# Designing an antibody Fv against a DUF3363 domain-containing protein

Let's begin with an aspartate. It sits on a helix of our target, a DUF3363 domain-containing protein from Alphaproteobacteria, and both chains of our starting antibody reach toward it with arginines and tyrosines. A glutamate lies one turn further along, and then the helix gives way to a loop.

Here is the target: MLKKLERQEVSKVADKLSEKLGKQYIPTATGDSINGTYTKPIELASGRYAIIEQSKEFNLVPWRSVLERSRNQLVTGKVGGSGISWQIGKRRGIGR

And here is the starting Fv: VH: QVQLQESGPGLVKPSQTLSLTCSFSGFSLTASYLAVGWIRQPSGKGLEWLAYISSEGSTKYNPSLKSRLTISKDTSKNQVSLKITSVTAADTAVYFCARLRFLRPEYWGQGTLVTVSS VL: DIQMTQSTSSLSASVGDRVTITCRASQRIKGYLAWYQQKPGKAVKLLIYYASSGQSGVPSRFSGSGSGTDYTLTISSLQQEDFATYFCQQVLITPTTFGQGTKLEIK

The two are predicted to dock like this:
């Protein structure tokens, strides 16, 4: 129930955001890779989300504080069962 | 209220050019995420995407018909036109126009039947 | 090109039934999946977009689910006005493509 309502809120906000950005929203699922520029957060009733933009597309994903160092920079994440594992900045070659 | 309406010749002879017009109201084709597209459906069969033209004038065609298709717009008249050259009986179908958000048809016309017959 | 397959061409059901219609893509489509309702002589109606989001004005008995290559449309309690043909469409890449359609008939 709650996850269904959250997805519906995210999708409706994503449609409005896609009109503003002129970019297509990409839904995310477990196993997906996310690559793009973290441009800004957005507050929804279901929580804070991060806008990750590519040239013609964008993702809308749960916000995490680790992203703030990379505002307006490229970020890479892998969607897992418990959340998104972000690879940011100065981590080198550790495989996690 | 968004509305689209197709108009066409009804009957076209083989080898001729089929011309279709989509007239729309309740929006202008100006926002960058909008396009107008054409989809067709032969009797009792599935839907086939044909082409679109974006608000910016970018066009895309179904490769299976690409050499025969031309899509154009007249923004001042709120119209989009589709031409199909060298028609055969296989082009007999109901033709729909639709307003697209990016690639997703959100609003459709009622469709117009075109029969290709000698 | 991405092929969309609706393996059931027709389905018989009664008012009040729960109905599911399936759609399979030949490759992953990232949830870029829409469902449509078609009735003779009427404009085609968008029901579901992004695989699971209801279009404005669509009754809540219509729901969508799925990811990757496998998607479903569910009608939780069939009404008289729901007898129609239902199509899925991938909207990830051009040419966008439709499933063959599933005709829902009264039993």
């Amino acid at each position: 129930m709650l996850k269904k309502l959250e997805r519906q809120e995210v999708s409706k906000v994503a449609d409005k955001l896609s009109e503003k950005l002129g970019k297509q929203y990409i839904p995310t699922a477990t196993g997906d890779s996310i690559n793009g520029t973290y441009t800004k957060p957005i507050e929804l009733a279901s929580g804070r989300y991060a806008i990750i933009e590519q040239s013609k597309e964008f993702n809308l994903v749960p916000w995490r504080s680790v992203l703030e160092r990379s505002r307006n920079q490229l970020v890479t994440g892998k969607v897992g069962g418990s959340g998104i594992s972000w690879q940011i900045g100065k981590r080198r070659g550790i495989g996690r | 209220q968004v509305q689209l309406q197709e108009s066409g010749p009804g009957l076209v002879k083989p080898s001729q050019t089929l011309s279709l017009t989509c007239s729309f109201s309740g929006f202008s084709l100006t926002a960058s995420y909008l396009a107008v597209g054409w989809i067709r459906q032969p009797s009792g069969k599935g839907l086939e995407w044909l082409a679109y033209i974006s608000s910016e004038g970018s066009t895309k065609y179904n490769p299976s018909l690409k050499s025969r298709l031309t899509i154009s717009k007249d923004t001042s008249k709120n119209q989009v036109s589709l031409k199909i050259t060298s028609v055969t009986a296989a082009d007999t179908a109901v033709y729909f126009c639709a307003r697209l958000r990016f690639l997703r048809p959100e609003y459709w016309g009622q469709g117009t039947l075109v029969t290709v017959s000698s | 090109d991405i092929q969309m397959t609706q393996s059931t061409s027709s389905l018989s059901a009664s008012v009040g039934d729960r109905v599911t219609i399936t759609c399979r893509a030949s490759q992953r489509i990232k949830g870029y999946l829409a469902w449509y309702q078609q009735k003779p002589g009427k404009a085609v109606k968008l029901l579901i977009y992004y695989a699971s989001s209801g279009q404005s004005g669509v009754p809540s008995r219509f729901s969508g689910s799925g990811s990757g290559t496998d998607y479903t449309l569910t009608i939780s309690s069939l009404q008289q006005e729901d007898f129609a043909t239902y199509f899925c469409q991938q909207v990830l890449i051009t040419p966008t493509t439709f499933g063959q359609g599933t005709k829902l008939e009264i039993k």

Every structure here comes from a model, and every effect on binding is computed from those structures, not measured. Antibody residues carry H: or L: for the heavy or light chain and are numbered sequentially along each; residues without a prefix belong to the target. Each round makes replacements in the parent sequence, meaning the best design so far, and is judged against it.

Round 1. We start with L:Tyr49Leu/L:Tyr50Met. Both tyrosines hydrogen-bond to Asp15; the first, in the framework, also leans on it, while the second, in CDR-L2, lies against Tyr25 and Pro27. The variant is a poorer predicted binder. It has no reliable pose to inspect, but neither new side chain offers the aspartate a hydroxyl or the surface a ring, which may be the cost.

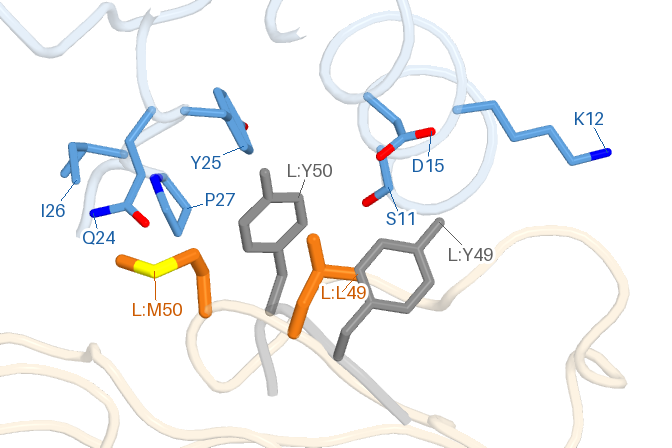
L:Tyr49Leu/L:Tyr50Met near Asp15, Tyr25 and Pro27, with old side chains gray, new ones orange and target residues blue. These views use one predicted model apiece and draw its polar contacts as dashes; the discussion ignores those that don't recur across predictions.

Round 2. Now take H:Tyr33Ser/L:Tyr49Arg. H:Tyr33, in CDR-H1, rests on Glu19, and L:Tyr49 donates its hydrogen bond to Asp15. The pair is predicted to weaken binding, and the model cannot place the antibody with confidence. An arginine near an aspartate sounds attractive, but any attraction apparently fails to repay the loss of the rings.

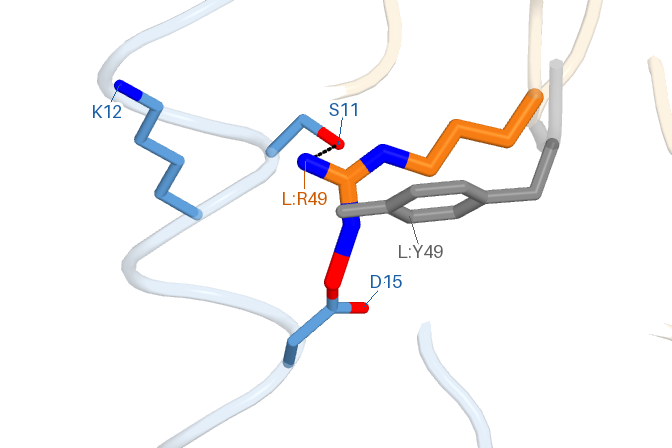
L:Tyr49Arg beside Ser11, Lys12 and Asp15.

Round 3. H:Ser32Asn/H:Leu103Phe changes a CDR-H1 serine that grazes Gly22 and a CDR-H3 leucine that grazes Gln24. Predicted binding is about the same, so the parent sequence stays. The new residues brush the same partners just as lightly, suggesting that both sit at the rim.

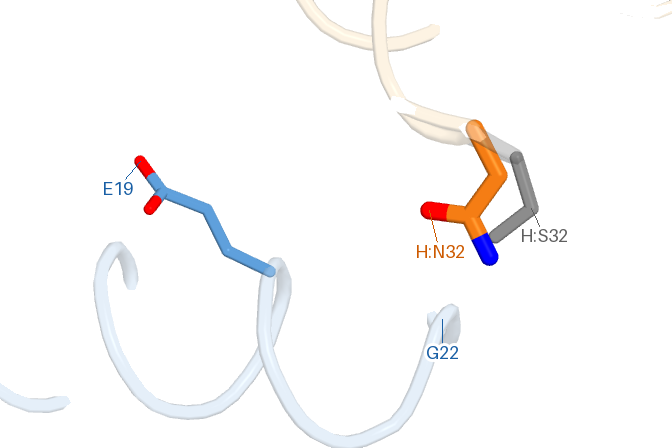
H:Ser32Asn with Glu19 and Gly22.

Round 4. H:Ser32Tyr/H:Tyr33His enlarges the serine near Gly22 and alters the ring lying on Glu19. This design underperforms in silico, with no dependable pose. The added tyrosine might crowd the rim, or the smaller, more polar histidine might cover Glu19 less well.

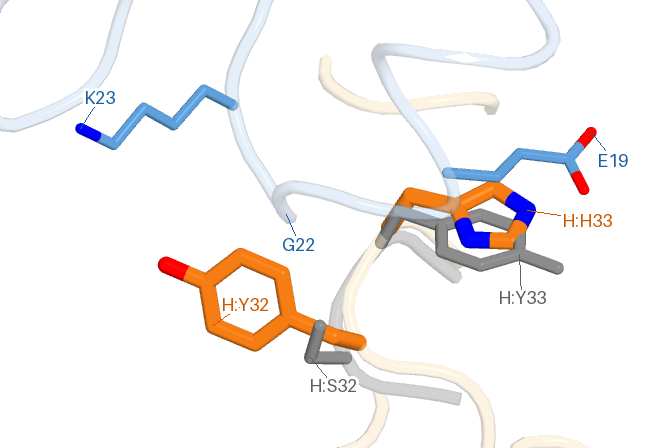
H:Ser32Tyr/H:Tyr33His near Glu19, Gly22 and Lys23.

Round 5. Consider H:Tyr33Ala/H:Arg101Asn. Both original residues press against Glu19, and the CDR-H3 arginine also forms a salt bridge with it and touches Asp15. The modelled interaction gets weaker. The new geometry is uncertain, but removing a ring and a positive charge plausibly leaves this acidic patch poorly matched.

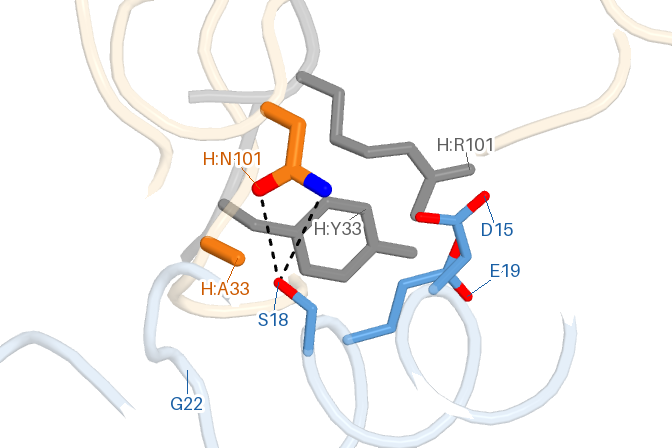
H:Tyr33Ala/H:Arg101Asn with Asp15, Ser18 and Glu19.

Round 6. H:Tyr33Phe/H:Leu103Arg takes the hydroxyl off the ring at Glu19 and puts a charge where leucine skims Gln24. Predicted binding holds level, and we keep the parent sequence. Phenylalanine still covers Glu19, arginine only skims Gln24, and H:Glu106 no longer sits close to the like-charged Asp15. I infer that the ring of H:Tyr33 matters more than its hydroxyl.

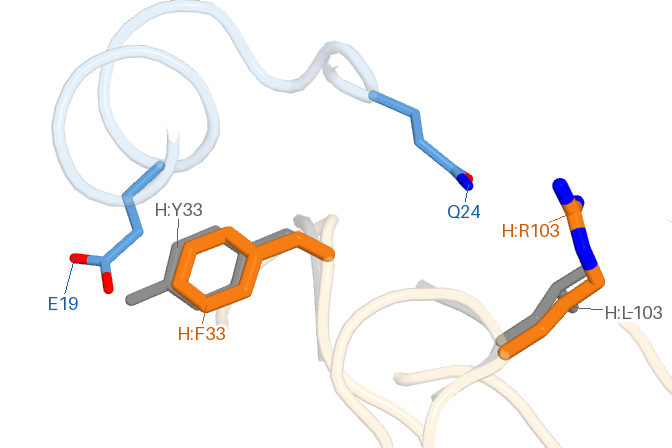
H:Tyr33Phe/H:Leu103Arg beside Glu19 and Gln24.

Round 7. In CDR-L2 we try L:Tyr50His/L:Ser53Ala, where the tyrosine hydrogen-bonds to Asp15 and the serine to Ser11. The variant performs comparably in silico and is not carried forward. Histidine keeps the packing against Tyr25 and Pro27, while alanine makes only glancing contact with Gln8 and Ser11. Those hydrogen bonds are gone, so they seem dispensable.

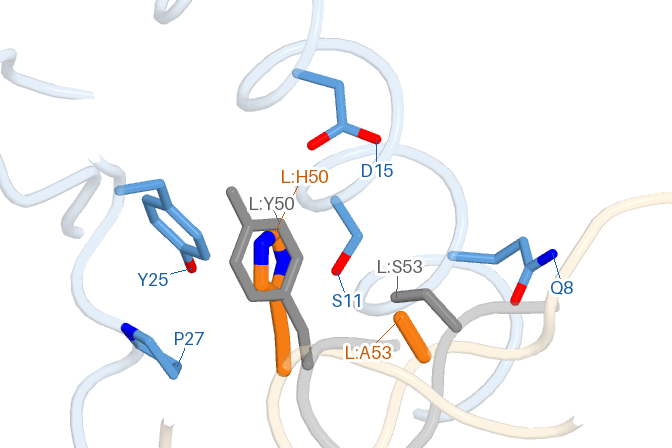
L:Tyr50His/L:Ser53Ala with Ser11, Asp15, Tyr25 and Pro27.

Round 8. H:Phe102Met/L:Ser53Ala again removes the hydroxyl that bonds to Ser11, and also replaces the CDR-H3 ring lying across Gly22, Lys23 and Gln24. It is predicted to bind more weakly, and no clear pose emerges. Since the alanine is tolerated in round 7, suspicion falls on the methionine, a flexible substitute for a flat ring.

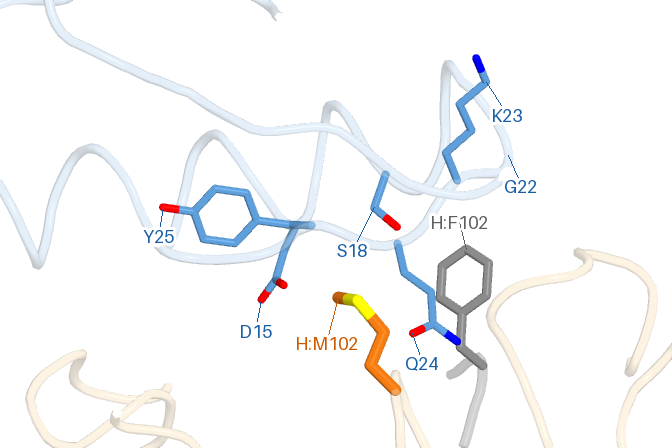
H:Phe102Met near Ser18, Gly22, Lys23 and Gln24.

Round 9. With H:Tyr33His/H:Phe102Ser we change the ring on Glu19 together with the ring on the loop from Gly22 to Gln24. We get a poorer predicted binder whose placement is unresolved. Lost packing surface is a reasonable explanation, though we cannot divide the blame.

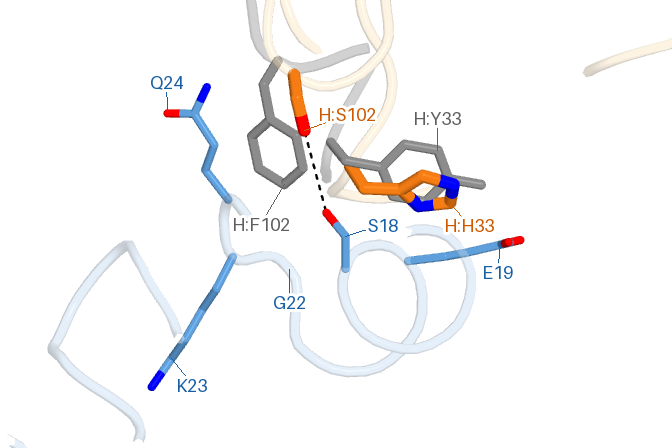
H:Tyr33His/H:Phe102Ser with Glu19, Gly22, Lys23 and Gln24.

Round 10. Over in CDR-L1 comes L:Gly31Val/L:Tyr32Trp. The glycine just reaches Pro27; the tyrosine sits against Gln24 and Ile26 and hydrogen-bonds to the Tyr25 backbone. These replacements are predicted to weaken binding. Without a trustworthy pose, I can only suggest that the extra bulk fits the loop badly or disrupts that backbone bond.

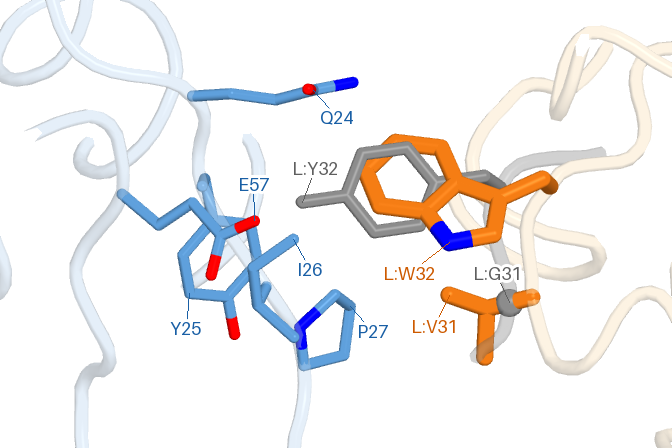
L:Gly31Val/L:Tyr32Trp beside Gln24, Tyr25, Ile26 and Pro27.

Round 11. H:Thr59Ile/H:Phe102Ser changes a CDR-H2 threonine with no consistent target contact, plus the phenylalanine spanning Gly22 to Gln24. The variant underperforms in silico and finds no convincing pose. Because the threonine lies outside the interface, the missing ring is the likelier cause, in keeping with rounds 8 and 9.

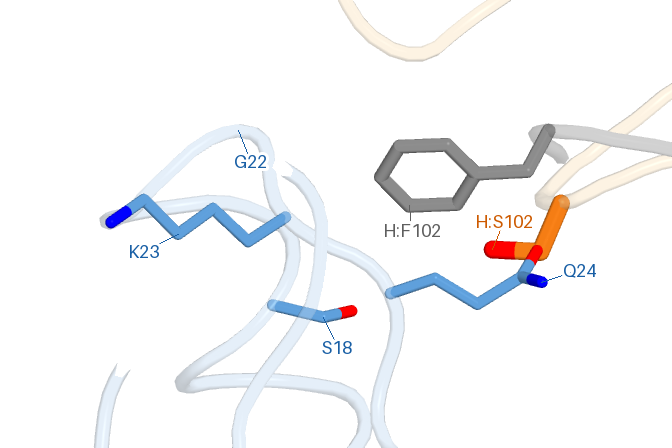
H:Phe102Ser, laid onto the pose of the parent sequence, with Ser18, Gly22, Lys23 and Gln24.

Round 12. Next is H:Arg101Lys/L:Ser52Tyr. The arginine touches Asp15 and Glu19 but forms a salt bridge only with Glu19, and the CDR-L2 serine scarcely reaches Arg7. This design is predicted to bind far more tightly and becomes the parent sequence. Lysine bridges to both acids, and the new tyrosine lies against Arg7. Nearby, H:Phe102 gains Ser18, L:Tyr32 gains Pro27, and L:Tyr50 trades Pro27 for Ser11, while L:Tyr49 and L:Tyr50 lose their hydrogen bonds to Asp15. Better charge pairing and wider coverage of the helix may both contribute.

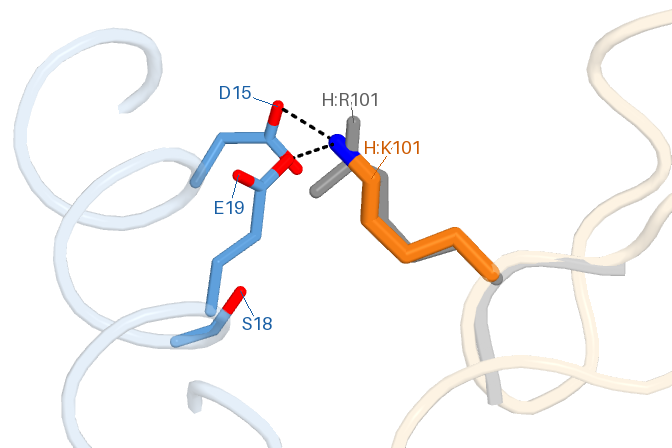
H:Arg101Lys with Asp15, Ser18 and Glu19.

Round 13. We turn to L:Tyr32Gln/L:Ser53Ala. The tyrosine now contacts Gln24 and Pro27 and bonds to the Tyr25 backbone, while the serine bonds to the Gln8 backbone. The modelled interaction gets stronger, and we carry both replacements forward. Glutamine preserves the Tyr25 bond, adds one to Gln24 and touches Ile26; alanine settles against Ser11. L:Arg28 also pairs with Asp32, L:Lys30 meets Ile26, and H:Lys101 rests on Asp15. The gain could reflect glutamine's polar amide, alanine's compact fit, or both.

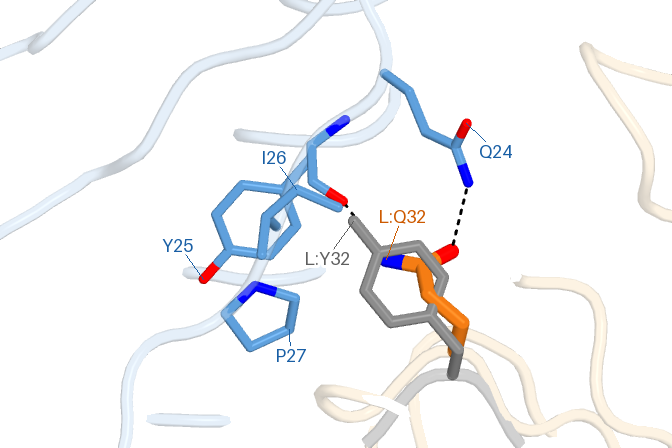
L:Tyr32Gln near Gln24, Tyr25, Ile26 and Pro27.

Round 14. L:Arg28Asp/L:Lys30Val, in CDR-L1, reverses the charge that pairs with Asp32 and shortens the side chain on Ile26. Predicted binding is essentially unchanged, and the parent sequence stands. Valine still touches Ile26, but the new aspartate faces a like charge. The contacts don't explain the lack of a penalty; perhaps water screens charges at this edge.

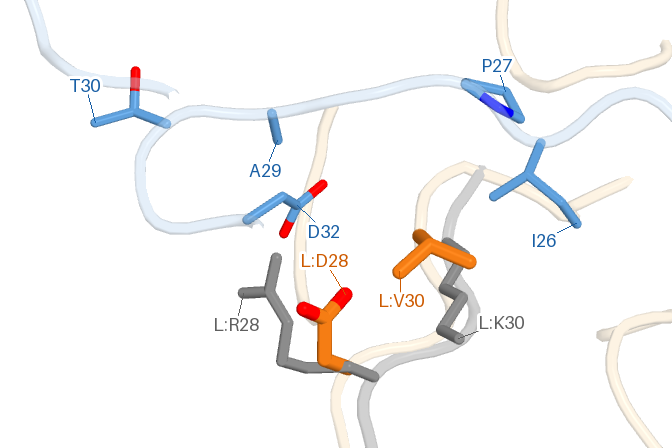
L:Arg28Asp/L:Lys30Val with Ile26, Ala29 and Asp32.

Round 15. H:Ser32Ala/H:Lys101Phe trims the serine that brushes Gly22 and puts a ring where lysine bridges Asp15 and Glu19. The result is a poorer predicted binder. Alanine has no lasting contact, while phenylalanine lies across Asp15, Ser18 and Glu19, and L:Tyr49 regains its bond to Asp15. The salt bridges are lost, though, and packing apparently cannot stand in for them.

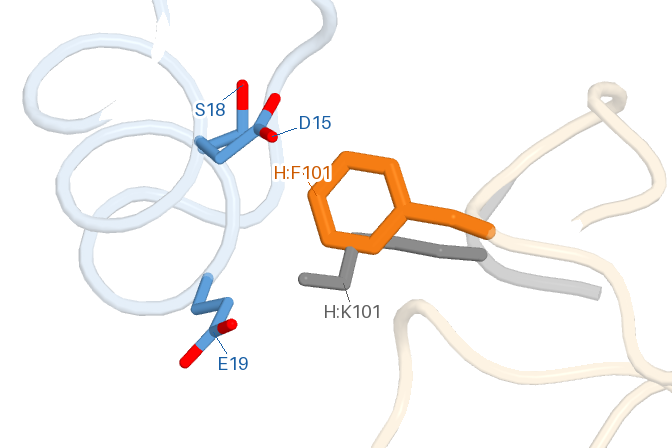
H:Lys101Phe beside Asp15, Ser18 and Glu19.

Round 16. H:Arg104His/L:Tyr49Gly changes other partners of Asp15: the CDR-H3 arginine that forms a salt bridge with it and the tyrosine that leans on it. The modelled interaction gets weaker. Neither new residue keeps a steady hold on the target, and H:Lys101 loses its packing against Asp15. Histidine is shorter and mostly uncharged, and glycine has no side chain, so the aspartate is probably left short of both charge and cover.

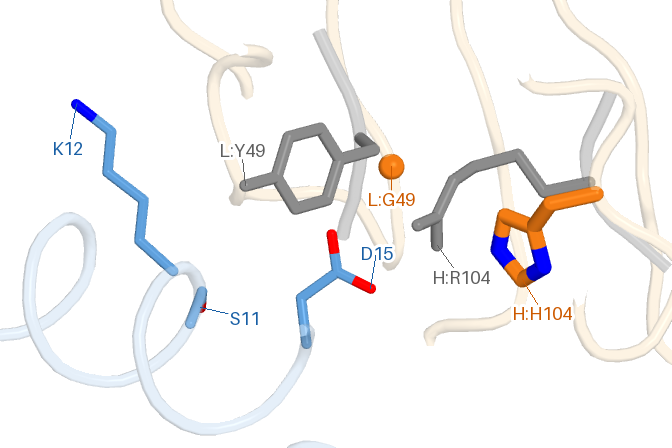
H:Arg104His/L:Tyr49Gly with Ser11, Lys12 and Asp15.

Round 17. L:Gly31Glu/L:Gln32Tyr puts an acid where glycine grazes Pro27, and restores tyrosine where glutamine bonds to Gln24 and the Tyr25 backbone and touches Ile26. The variant outperforms the parent sequence in silico and takes its place. Glutamate forms a salt bridge with Arg7 and rests on Pro27; tyrosine keeps the backbone bond and covers Gln24 and Pro27. L:Ala53 gains Lys12, while H:Phe102 releases Gly22 and L:Lys30 releases Ile26. The new charge pair is a likely contributor, although it is never tested alone.

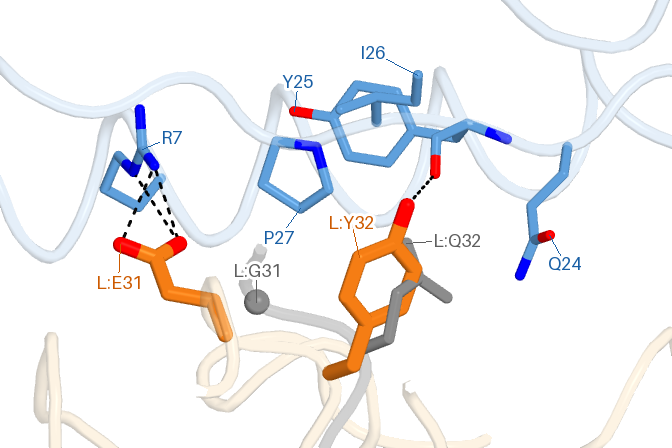
L:Gly31Glu/L:Gln32Tyr near Arg7, Gln24, Tyr25 and Pro27.

Round 18. L:Glu31Tyr/L:Ala53Glu replaces the glutamate at Arg7 and Pro27, and the alanine against Ser11 and Lys12. This design is predicted to bind far more weakly. Tyrosine keeps Pro27 but loses the salt bridge. The new glutamate hydrogen-bonds to Ser11 and touches Lys12 without forming a salt bridge, and among other shifts, framework L:Ser63 loses a hydrogen bond to Lys4. Leaving Arg7 unpaired may be costly, as may pushing a larger, charged residue against the helix.

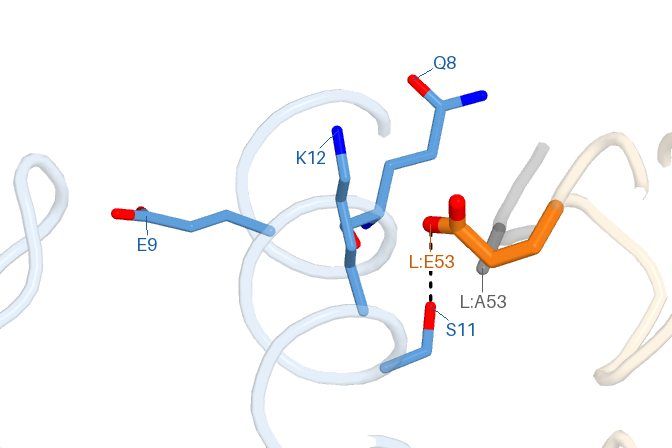
L:Ala53Glu with Gln8, Glu9, Ser11 and Lys12.

Our best design is therefore the one from round 17, a far better predicted binder than the start. It carries H:Arg101Lys/L:Gly31Glu/L:Ser52Tyr/L:Ser53Ala, with L:Tyr32 back as it began.

Here is its sequence: VH: QVQLQESGPGLVKPSQTLSLTCSFSGFSLTASYLAVGWIRQPSGKGLEWLAYISSEGSTKYNPSLKSRLTISKDTSKNQVSLKITSVTAADTAVYFCARLKFLRPEYWGQGTLVTVSS VL: DIQMTQSTSSLSASVGDRVTITCRASQRIKEYLAWYQQKPGKAVKLLIYYAYAGQSGVPSRFSGSGSGTDYTLTISSLQQEDFATYFCQQVLITPTTFGQGTKLEIK

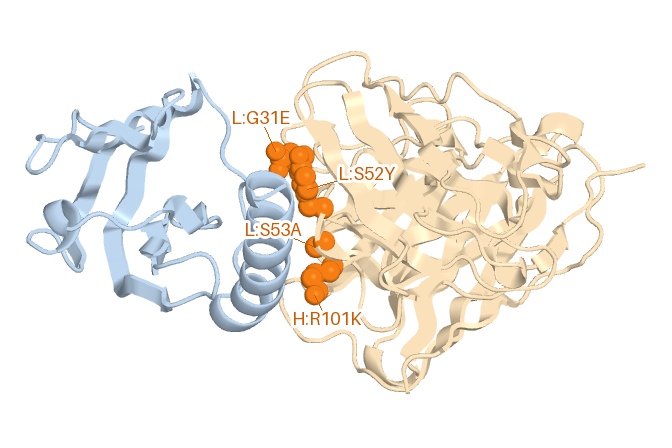
The whole final complex, with the target pale blue, the binder pale orange and side chains that differ from the start as orange spheres.

So what does this target want? Remember that the replacements come in pairs, so single-position preferences are inferences. Around Asp15 and Glu19, the predictions favor positive charge framed by aromatic rings: H:Lys101 reaching both acids, H:Arg104 pairing with Asp15, L:Tyr49 and L:Tyr50 alongside, and tyrosine or phenylalanine at H:33. Earlier on the helix, they favor an acid at L:31 for Arg7, a tyrosine at L:52 across Lys4, Arg7 and Gln8, and a small residue at L:53 against Ser11 and Lys12. On the loop, they favor the flat ring of H:Phe102 by Lys23 and Gln24, and a side chain at L:32, tyrosine or glutamine, that hydrogen-bonds to the Tyr25 backbone.

The same predictions argue against neutral residues at H:101 and H:104, giving up the rings at H:33, H:102 and L:49, combining valine and tryptophan at L:31 and L:32, or moving the acid from L:31 to L:53. They leave more freedom at the rim, where H:103, L:28 and L:30 accept quite different side chains with little change in predicted binding.